The target is a Corynebacterium protein containing an Activator of Hsp90 ATPase homologue 1/2-like C-terminal domain. The site considered here spans several β-strands and a neighboring loop, and the binder is a helical miniprotein of 63 residues.

Target sequence: MSEKRASQRKGGGTSVALADARDALDVENFEPTGDIEETDNGRQIVISRELPQAPQVVWGYLADAARISRWFGHCHTMDNPSHMTMVSEDIESSYDVTIAESMPPHYLHLDVNDHQGHDLKLRFYLAEENGQTYLEFHHSVEGVEDQLGLIAPKWELILDRLEIALDGGNINDVRLANYSSQIEHYSGAATLR

Starting binder sequence: KELVKFMRELNKILDGIDDEEELKRKHQEILKEIERKLEGKKIKEHKEVMIAFFEVRLEELKQ

Predicted starting complex, target first:
């Protein structure tokens, strides 16, 4: 009996186990942690996390396909190790990823093709804070402005799963249903501009 | 948080530089700005990271 919260998102509330619980009072919806910010390169989805591990540990989970597979799904490198395929059936995502810039353990820039006519720019910034990591994630908005309500909550989930995997937990403790209340937040932020 | 903020600011500046001539013109100005912003802080660690970050971006721009 795990009546204790199983949530991996401390600031958003308590995860209520599984969506198949079928009780609306038991389905936890996590508060959004990010927003849309204006930059010189257009608008970005910006989401941050404070992770207990040192940046070198977090970096290993971002830049190594075997480690990425622990929290994202299938991740395979091509003959060129700068190219990866990342697929998750759970969240219906399929990406061709090119590592455009890498400065371990602080900065990773990924060029991503989502197979839907979008070329996306993703950036991870990591800084050490008291032996822990402050991670800031940026996802480009150009070309997908009308899909931010689907994209951003998905990345909130993905980053929560990264945190869960870093702790040795079960990434299936969080599901897309836990993030459905974030759809309006990100859709509204896109239209304010 | 502070280091990430500095990396974002530098990245914003560098993303606005389209060619090698502009980069050369701004190179020393950018290095001075890094040093000025980090004066009196955990300056050695952040300065070294910021300089390394700048050099990575320079290599990409020379493509």
């Amino acid at each position: 009996m795990s009546e204790k919260r199983a949530s991996q998102r401390k600031g958003g509330g308590t995860s209520v186990a599984l969506a198949d619980a079928r009780d609306a009072l038991d389905v936890e919806n996590f508060e959004p942690t990010g927003d849309i910010e204006e930059t010189d390169n257009g608008r970005q989805i910006v989401i941050s996390r404070e992770l207990p591990q040192a940046p070198q540990v977090v970096w290993g989970y971002l830049a190594d396909a075997a480690r990425i597979s622990r929290w994202f799904g299938h991740c395979h490198t091509m003959d060129n190790p700068s190219h990866m395929t990342m697929v998750s059936e759970d969240i219906e995502s399929s990406y061709d990823v090119t590592i455009a810039e890498s400065m371990p353990p602080h900065y990773l820039h990924l060029d991503v093709n989502d197979h839907q006519g979008h070329d996306l720019k993703l950036r991870f910034y990591l800084a050490e804070e008291n032996g822990q990591t402050y991670l800031e994630f940026h996802h480009s908005v150009e070309g997908v402005e009308d899909q931010l309500g689907l994209i951003a909550p998905k990345w909130e989930l993905i980053l929560d799963r990264l945190e869960i995997a870093l702790d040795g937990g079960n990434i299936n403790d969080v599901r897309l249903a836990n993030y459905s209340s974030q759809i309006e937040h990100y859709s509204g932020a896109a239209t304010l501009r | 948080k502070e280091l990430v903020k500095f990396m974002r600011e530098l990245n914003k500046i560098l993303d606005g530089i389209d060619d090698e001539e502009e980069l050369k013109r701004k190179h020393q100005e950018i290095l001075k700005e890094i040093e000025r912003k980090l004066e009196g802080k955990k300056i050695k660690e952040h300065k070294e990271v910021m300089i390394a970050f700048f050099e990575v971006r320079l290599e990409e721009l020379k493509q």

All structures, and every gain or loss in binding, come from computation and have not been checked by experiment. Each candidate carries mutations in the binder and is compared with the parent sequence, the best design up to that point. The starting binder has no reliably modelled position on the target.

The first candidate carries Asn11Val in helix 1, where the asparagine has no contacts that can be assigned. It is predicted to bind far better and becomes the parent sequence. The binder now docks, with Val11 against the target's Tyr107. A nonpolar side chain probably covers this ring more favorably than an amide, which must shed water to be buried.

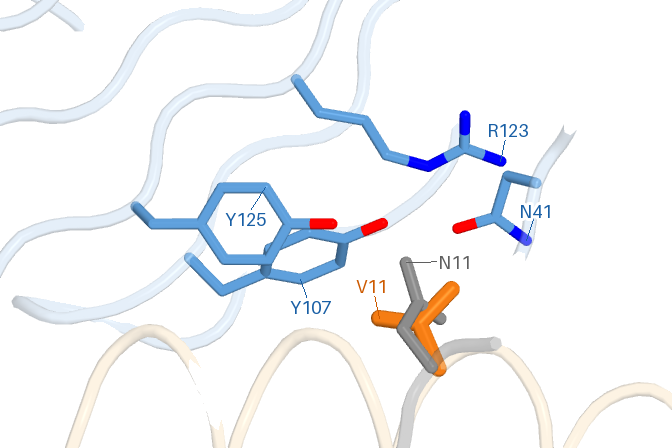
Asn11Val near target Tyr107, Arg123 and Tyr125, with the old side chain gray, the new one orange and target residues blue. These views use one predicted model apiece and draw its polar contacts as dashes; a bond that most other predictions lack is treated as absent in the text.

Arg8Phe replaces a helix 1 arginine that lies against target Tyr125 and His138 and forms a salt bridge with Glu136. Predicted binding is far worse, and the binder loses its defined placement. Phenylalanine is rigid and uncharged, so it likely cannot match arginine's combination of flexible packing and ion pairing.

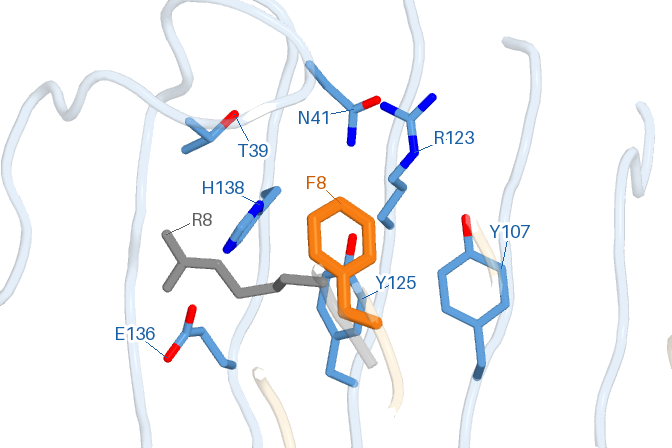
Arg8Phe near target Tyr125, Glu136 and His138.

Val4Thr and Phe53Leu come together. Val4 touches target Tyr125, Tyr134 and Glu136, while Phe53, in helix 3, rests on Met103 and Tyr107. This candidate is predicted to bind far worse. Thr4 hydrogen-bonds to Glu136 but leaves Tyr125, and Leu53 trades Tyr107 for His106. Either lost tyrosine contact could be responsible.

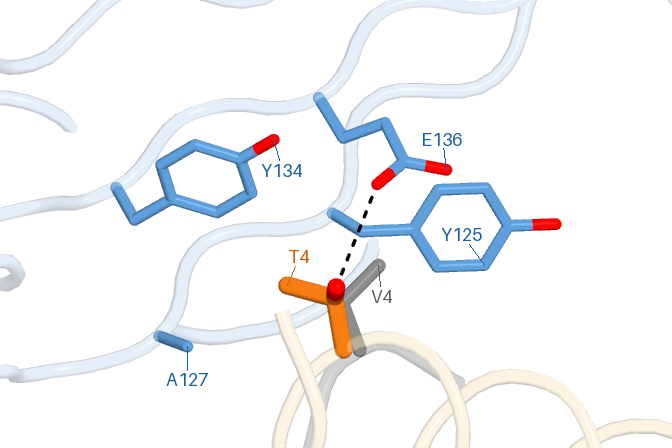
Val4Thr near target Tyr125, Tyr134 and Glu136.

Lys1Met alters the N-terminal residue, which pairs with target Glu50, touches Tyr134 and hydrogen-bonds through its backbone to Glu129. Predicted binding is essentially unchanged, and the parent sequence stays. Met1 keeps the backbone bond and lies against Glu129 and Tyr134, suggesting that the salt bridge is dispensable or offset by new packing.

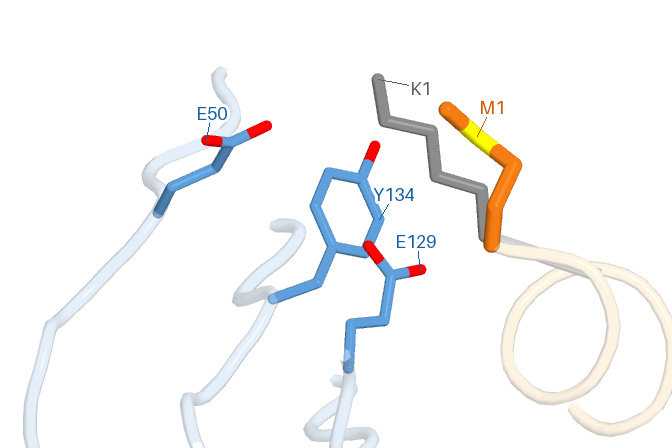
Lys1Met near target Glu50, Glu129 and Tyr134.

Phe53Ser exchanges the ring resting on target Met103 and Tyr107 for a hydroxyl-bearing side chain. The candidate is predicted to bind far worse, with no dependable docking. Serine is presumably too small and polar to cover this hydrophobic patch.

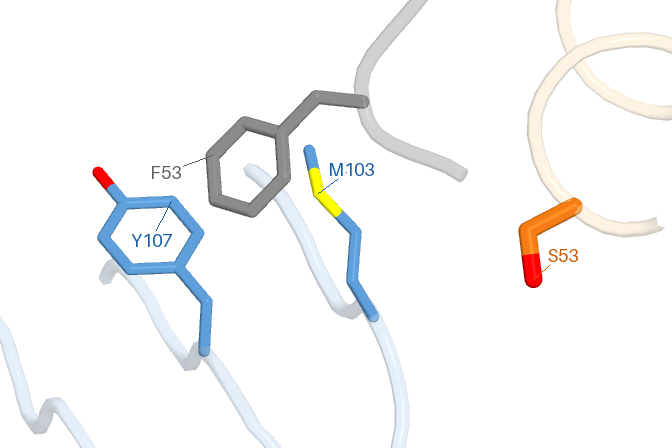
Phe53Ser, laid onto the parent sequence's pose, near target Met103 and Tyr107.

Lys1Asn returns to the lysine that contacts target Glu50, Glu129 and Tyr134. This candidate is predicted to bind better and becomes the parent sequence. Asn1 hydrogen-bonds to Glu129 and still touches Tyr134, while binder Met7 gains contact with target Ala127. Methionine also gave up the salt bridge, so the benefit may come from the short amide's fit beside Glu129.

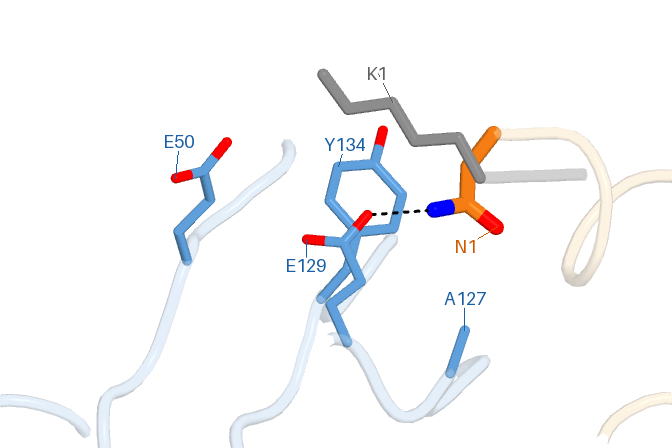
Lys1Asn near target Glu50, Glu129 and Tyr134.

The next candidate combines Lys12Ser with Val56Ala. Lys12 forms a salt bridge with target Asp40, and Val56 touches Met103. Binding is predicted to stay about level, so neither mutation is kept. Ser12 has no stable partner, while Ala56 still reaches Met103. Unless the effects cancel, neither the salt bridge nor valine's extra bulk contributes much.

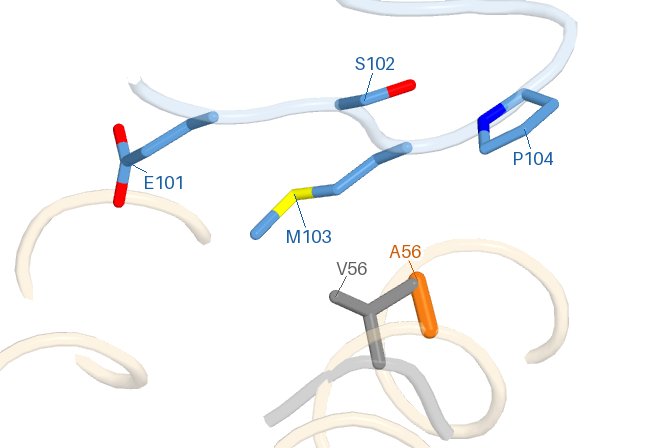
Val56Ala near target Glu101 and Met103.

Met7Val changes a helix 1 residue that stretches across target His106, Tyr125 and Ala127. The result is far worse predicted binding. Val7 no longer reaches Ala127, and the binder's Leu3, Val4 and Arg8 also lose contacts. A short, branched side chain apparently disturbs the seating of the whole helix.

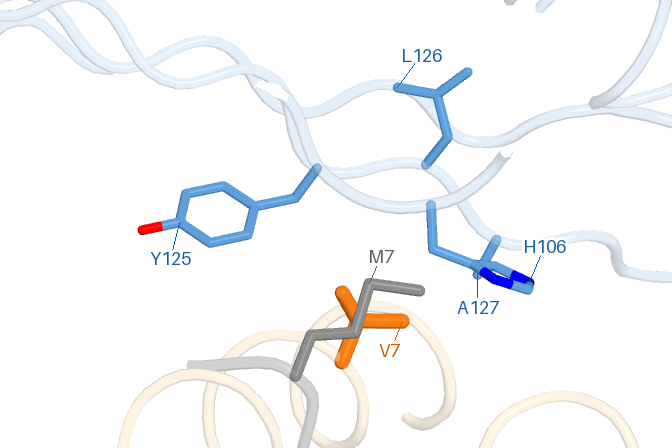
Met7Val near target His106, Tyr125 and Ala127.

Gly16Lys is paired with Val56Gln. Gly16 has no lasting contact with the target, and Val56 lies on target Met103. The pair is predicted to bind worse. Lys16 finds no partner and Gln56 still touches Met103, so the contacts do not explain the decline.

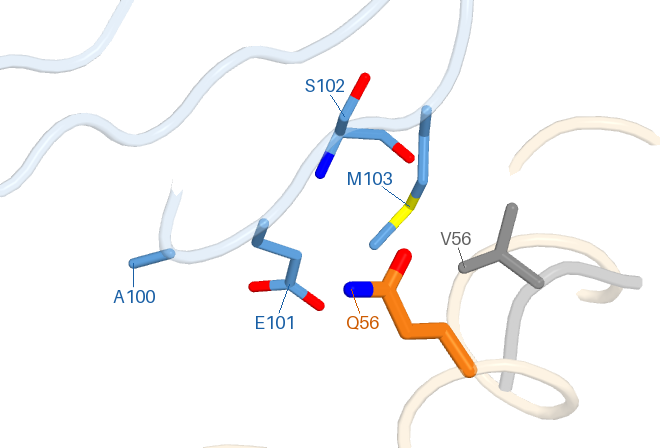
Val56Gln near target Glu101 and Met103.

Leu3Lys puts a charge where leucine touches target Ala127. The candidate is predicted to bind about as well as the parent sequence, which is retained. Lys3 hydrogen-bonds to the backbone of target Glu128 and forms a salt bridge with Glu129, plausibly just repaying the lost nonpolar contact.

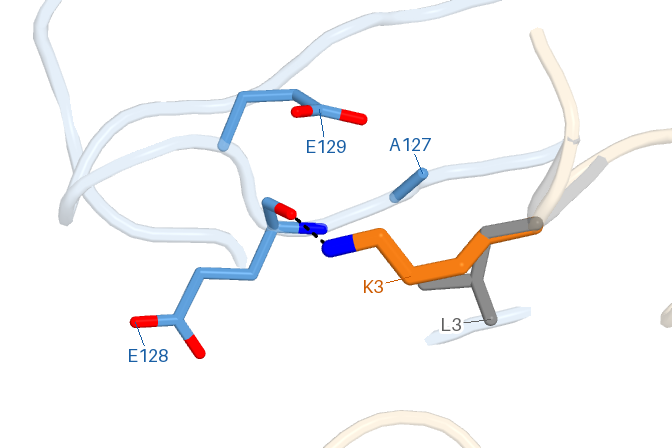
Leu3Lys near target Ala127, Glu128 and Glu129.

Val4Met lengthens the side chain that sits against target Tyr125, Tyr134 and Glu136. It is predicted to bind far worse. Met4 keeps those neighbors and adds Leu126 and Ala127, but binder Asn1 loses its hydrogen bond to Glu129 and Arg8 leaves His138. The extra bulk probably displaces the helix, a reminder that more contacts need not mean a better fit.

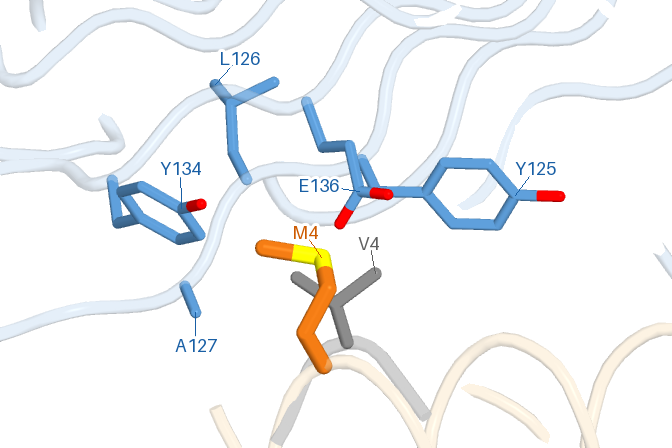
Val4Met near target Tyr125, Leu126, Ala127, Tyr134 and Glu136.

Lys12Ala and Glu60Lys are tested together. Lys12 pairs with target Asp40, and Glu60, in helix 3, lies near the like charge of target Glu101. The candidate is predicted to bind better, and both mutations enter the parent sequence. Lys60 forms a salt bridge with Glu101 and a hydrogen bond to the backbone of Ala100, while Ala12 rests on Asp40. Binder Arg8 and Asp15 also gain polar contacts with target Glu37 and Asn41, respectively. Turning repulsion into attraction is a likely reason, although neither mutation is tested alone.

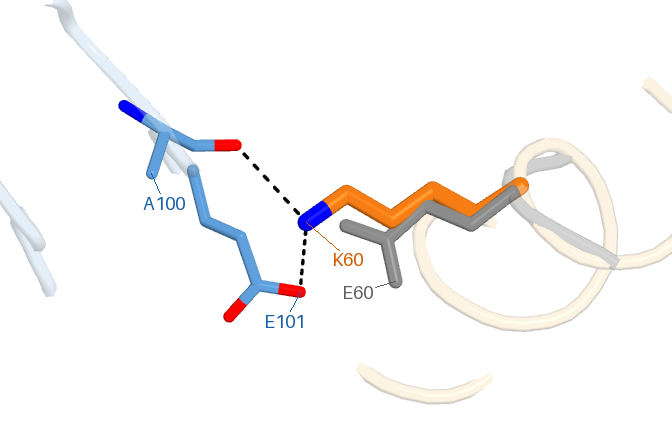
Glu60Lys near target Ala100 and Glu101, with the old binder laid onto the new pose.

Leu3Ile swaps the leucine on target Ala127 for its isomer. Predicted binding is worse. Ile3 still touches Ala127, but binder Asp15 loses its hydrogen bond to target Asn41. Branching near the backbone, absent in both leucine and lysine, may shift the helix.

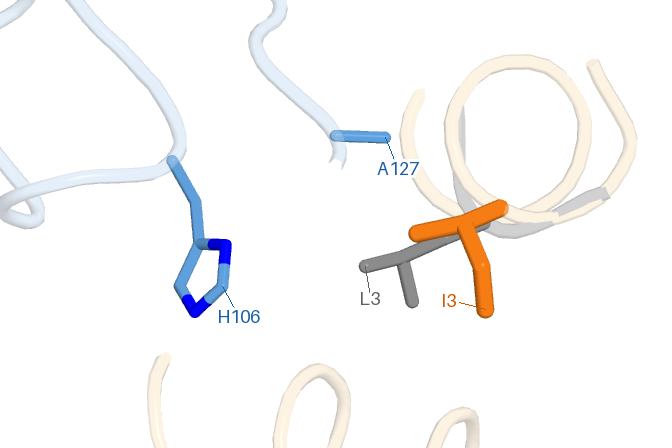
Leu3Ile near target His106 and Ala127.

Asn1Glu accompanies Arg57His. Asn1 hydrogen-bonds to target Glu129 and touches Tyr134, while Arg57 forms a salt bridge with Glu101. This candidate is predicted to bind worse. Glu1 bonds to Glu129 through its backbone, His57 makes no consistent contact, and binder Lys60 loses its bond to target Ala100. An acid beside Glu129 and the missing salt bridge could each contribute.

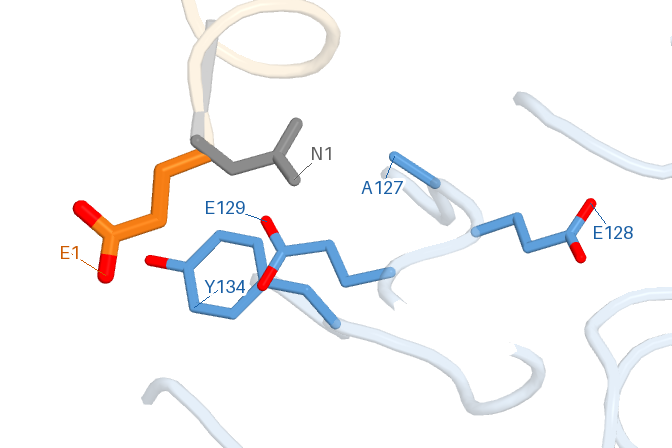
Asn1Glu near target Glu128, Glu129 and Tyr134.

Val4Lys introduces a charge at the position touching target Tyr125, Tyr134 and Glu136. Binding is predicted to be far worse, and no reliable placement remains. Despite the nearby glutamate, lysine seems unsuited to a spot that, judging also from methionine and threonine, favors a compact, nonpolar residue.

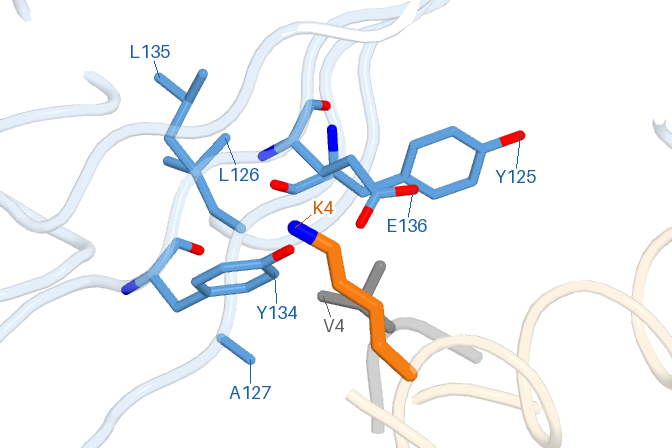
Val4Lys, laid onto the parent sequence's pose, near target Tyr125, Tyr134 and Glu136.

Leu3Ile and Arg57His are combined, altering the residues that meet target Ala127 and Glu101, respectively. The combination is predicted to bind worse. Ile3 stays on Ala127, but His57 disengages, and binder Asp15, Val56 and Lys60 each lose a contact. Because Leu3Ile is unfavorable alone, the cost of Arg57His remains uncertain.

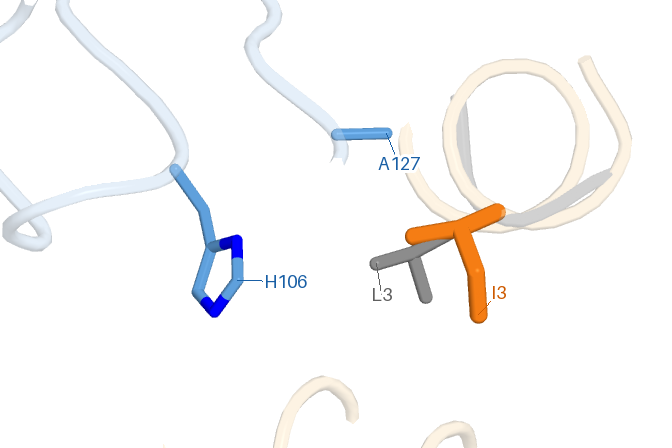
Leu3Ile near target His106 and Ala127.

The best design overall carries Lys1Asn, Asn11Val, Lys12Ala and Glu60Lys. It has a confidently modelled interface and is predicted to bind far better than the starting binder.

Final binder sequence: NELVKFMRELVAILDGIDDEEELKRKHQEILKEIERKLEGKKIKEHKEVMIAFFEVRLEKLKQ

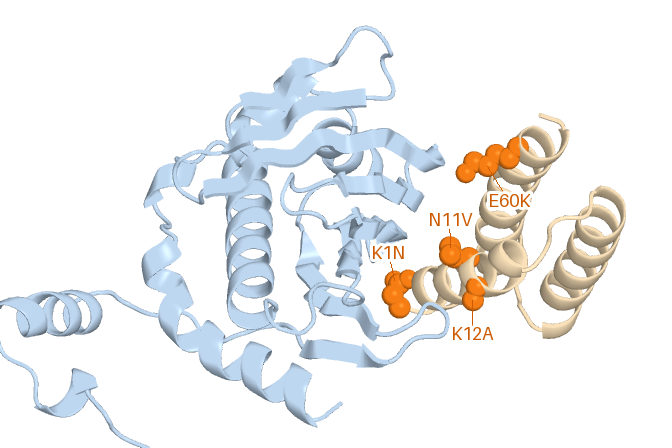
The final complex, with the target pale blue, the binder pale orange and side chains that differ from the start as orange spheres.

The predictions favor a closely fitted, largely nonpolar core on this target. In the binder, that means a compact valine at position 4 against target Tyr125 and Tyr134, a flexible methionine at 7 across His106 and Tyr125, a valine at 11 on Tyr107, and an aromatic ring at 53 over Met103 and Tyr107. Around this core, they favor polar partners for the target's glutamates: binder Arg8 for Glu37 and Glu136, Asn1 for Glu129 and, on less direct evidence, Arg57 and Lys60 for Glu101. Positions 12 and 56 appear to tolerate small residues, and position 3 accepts leucine or lysine. The changes to avoid are long or charged side chains at 4, a short branched one at 7, isoleucine at 3, loss of the charge at 8, a small polar residue at 53 and, probably, acids facing the target's glutamates.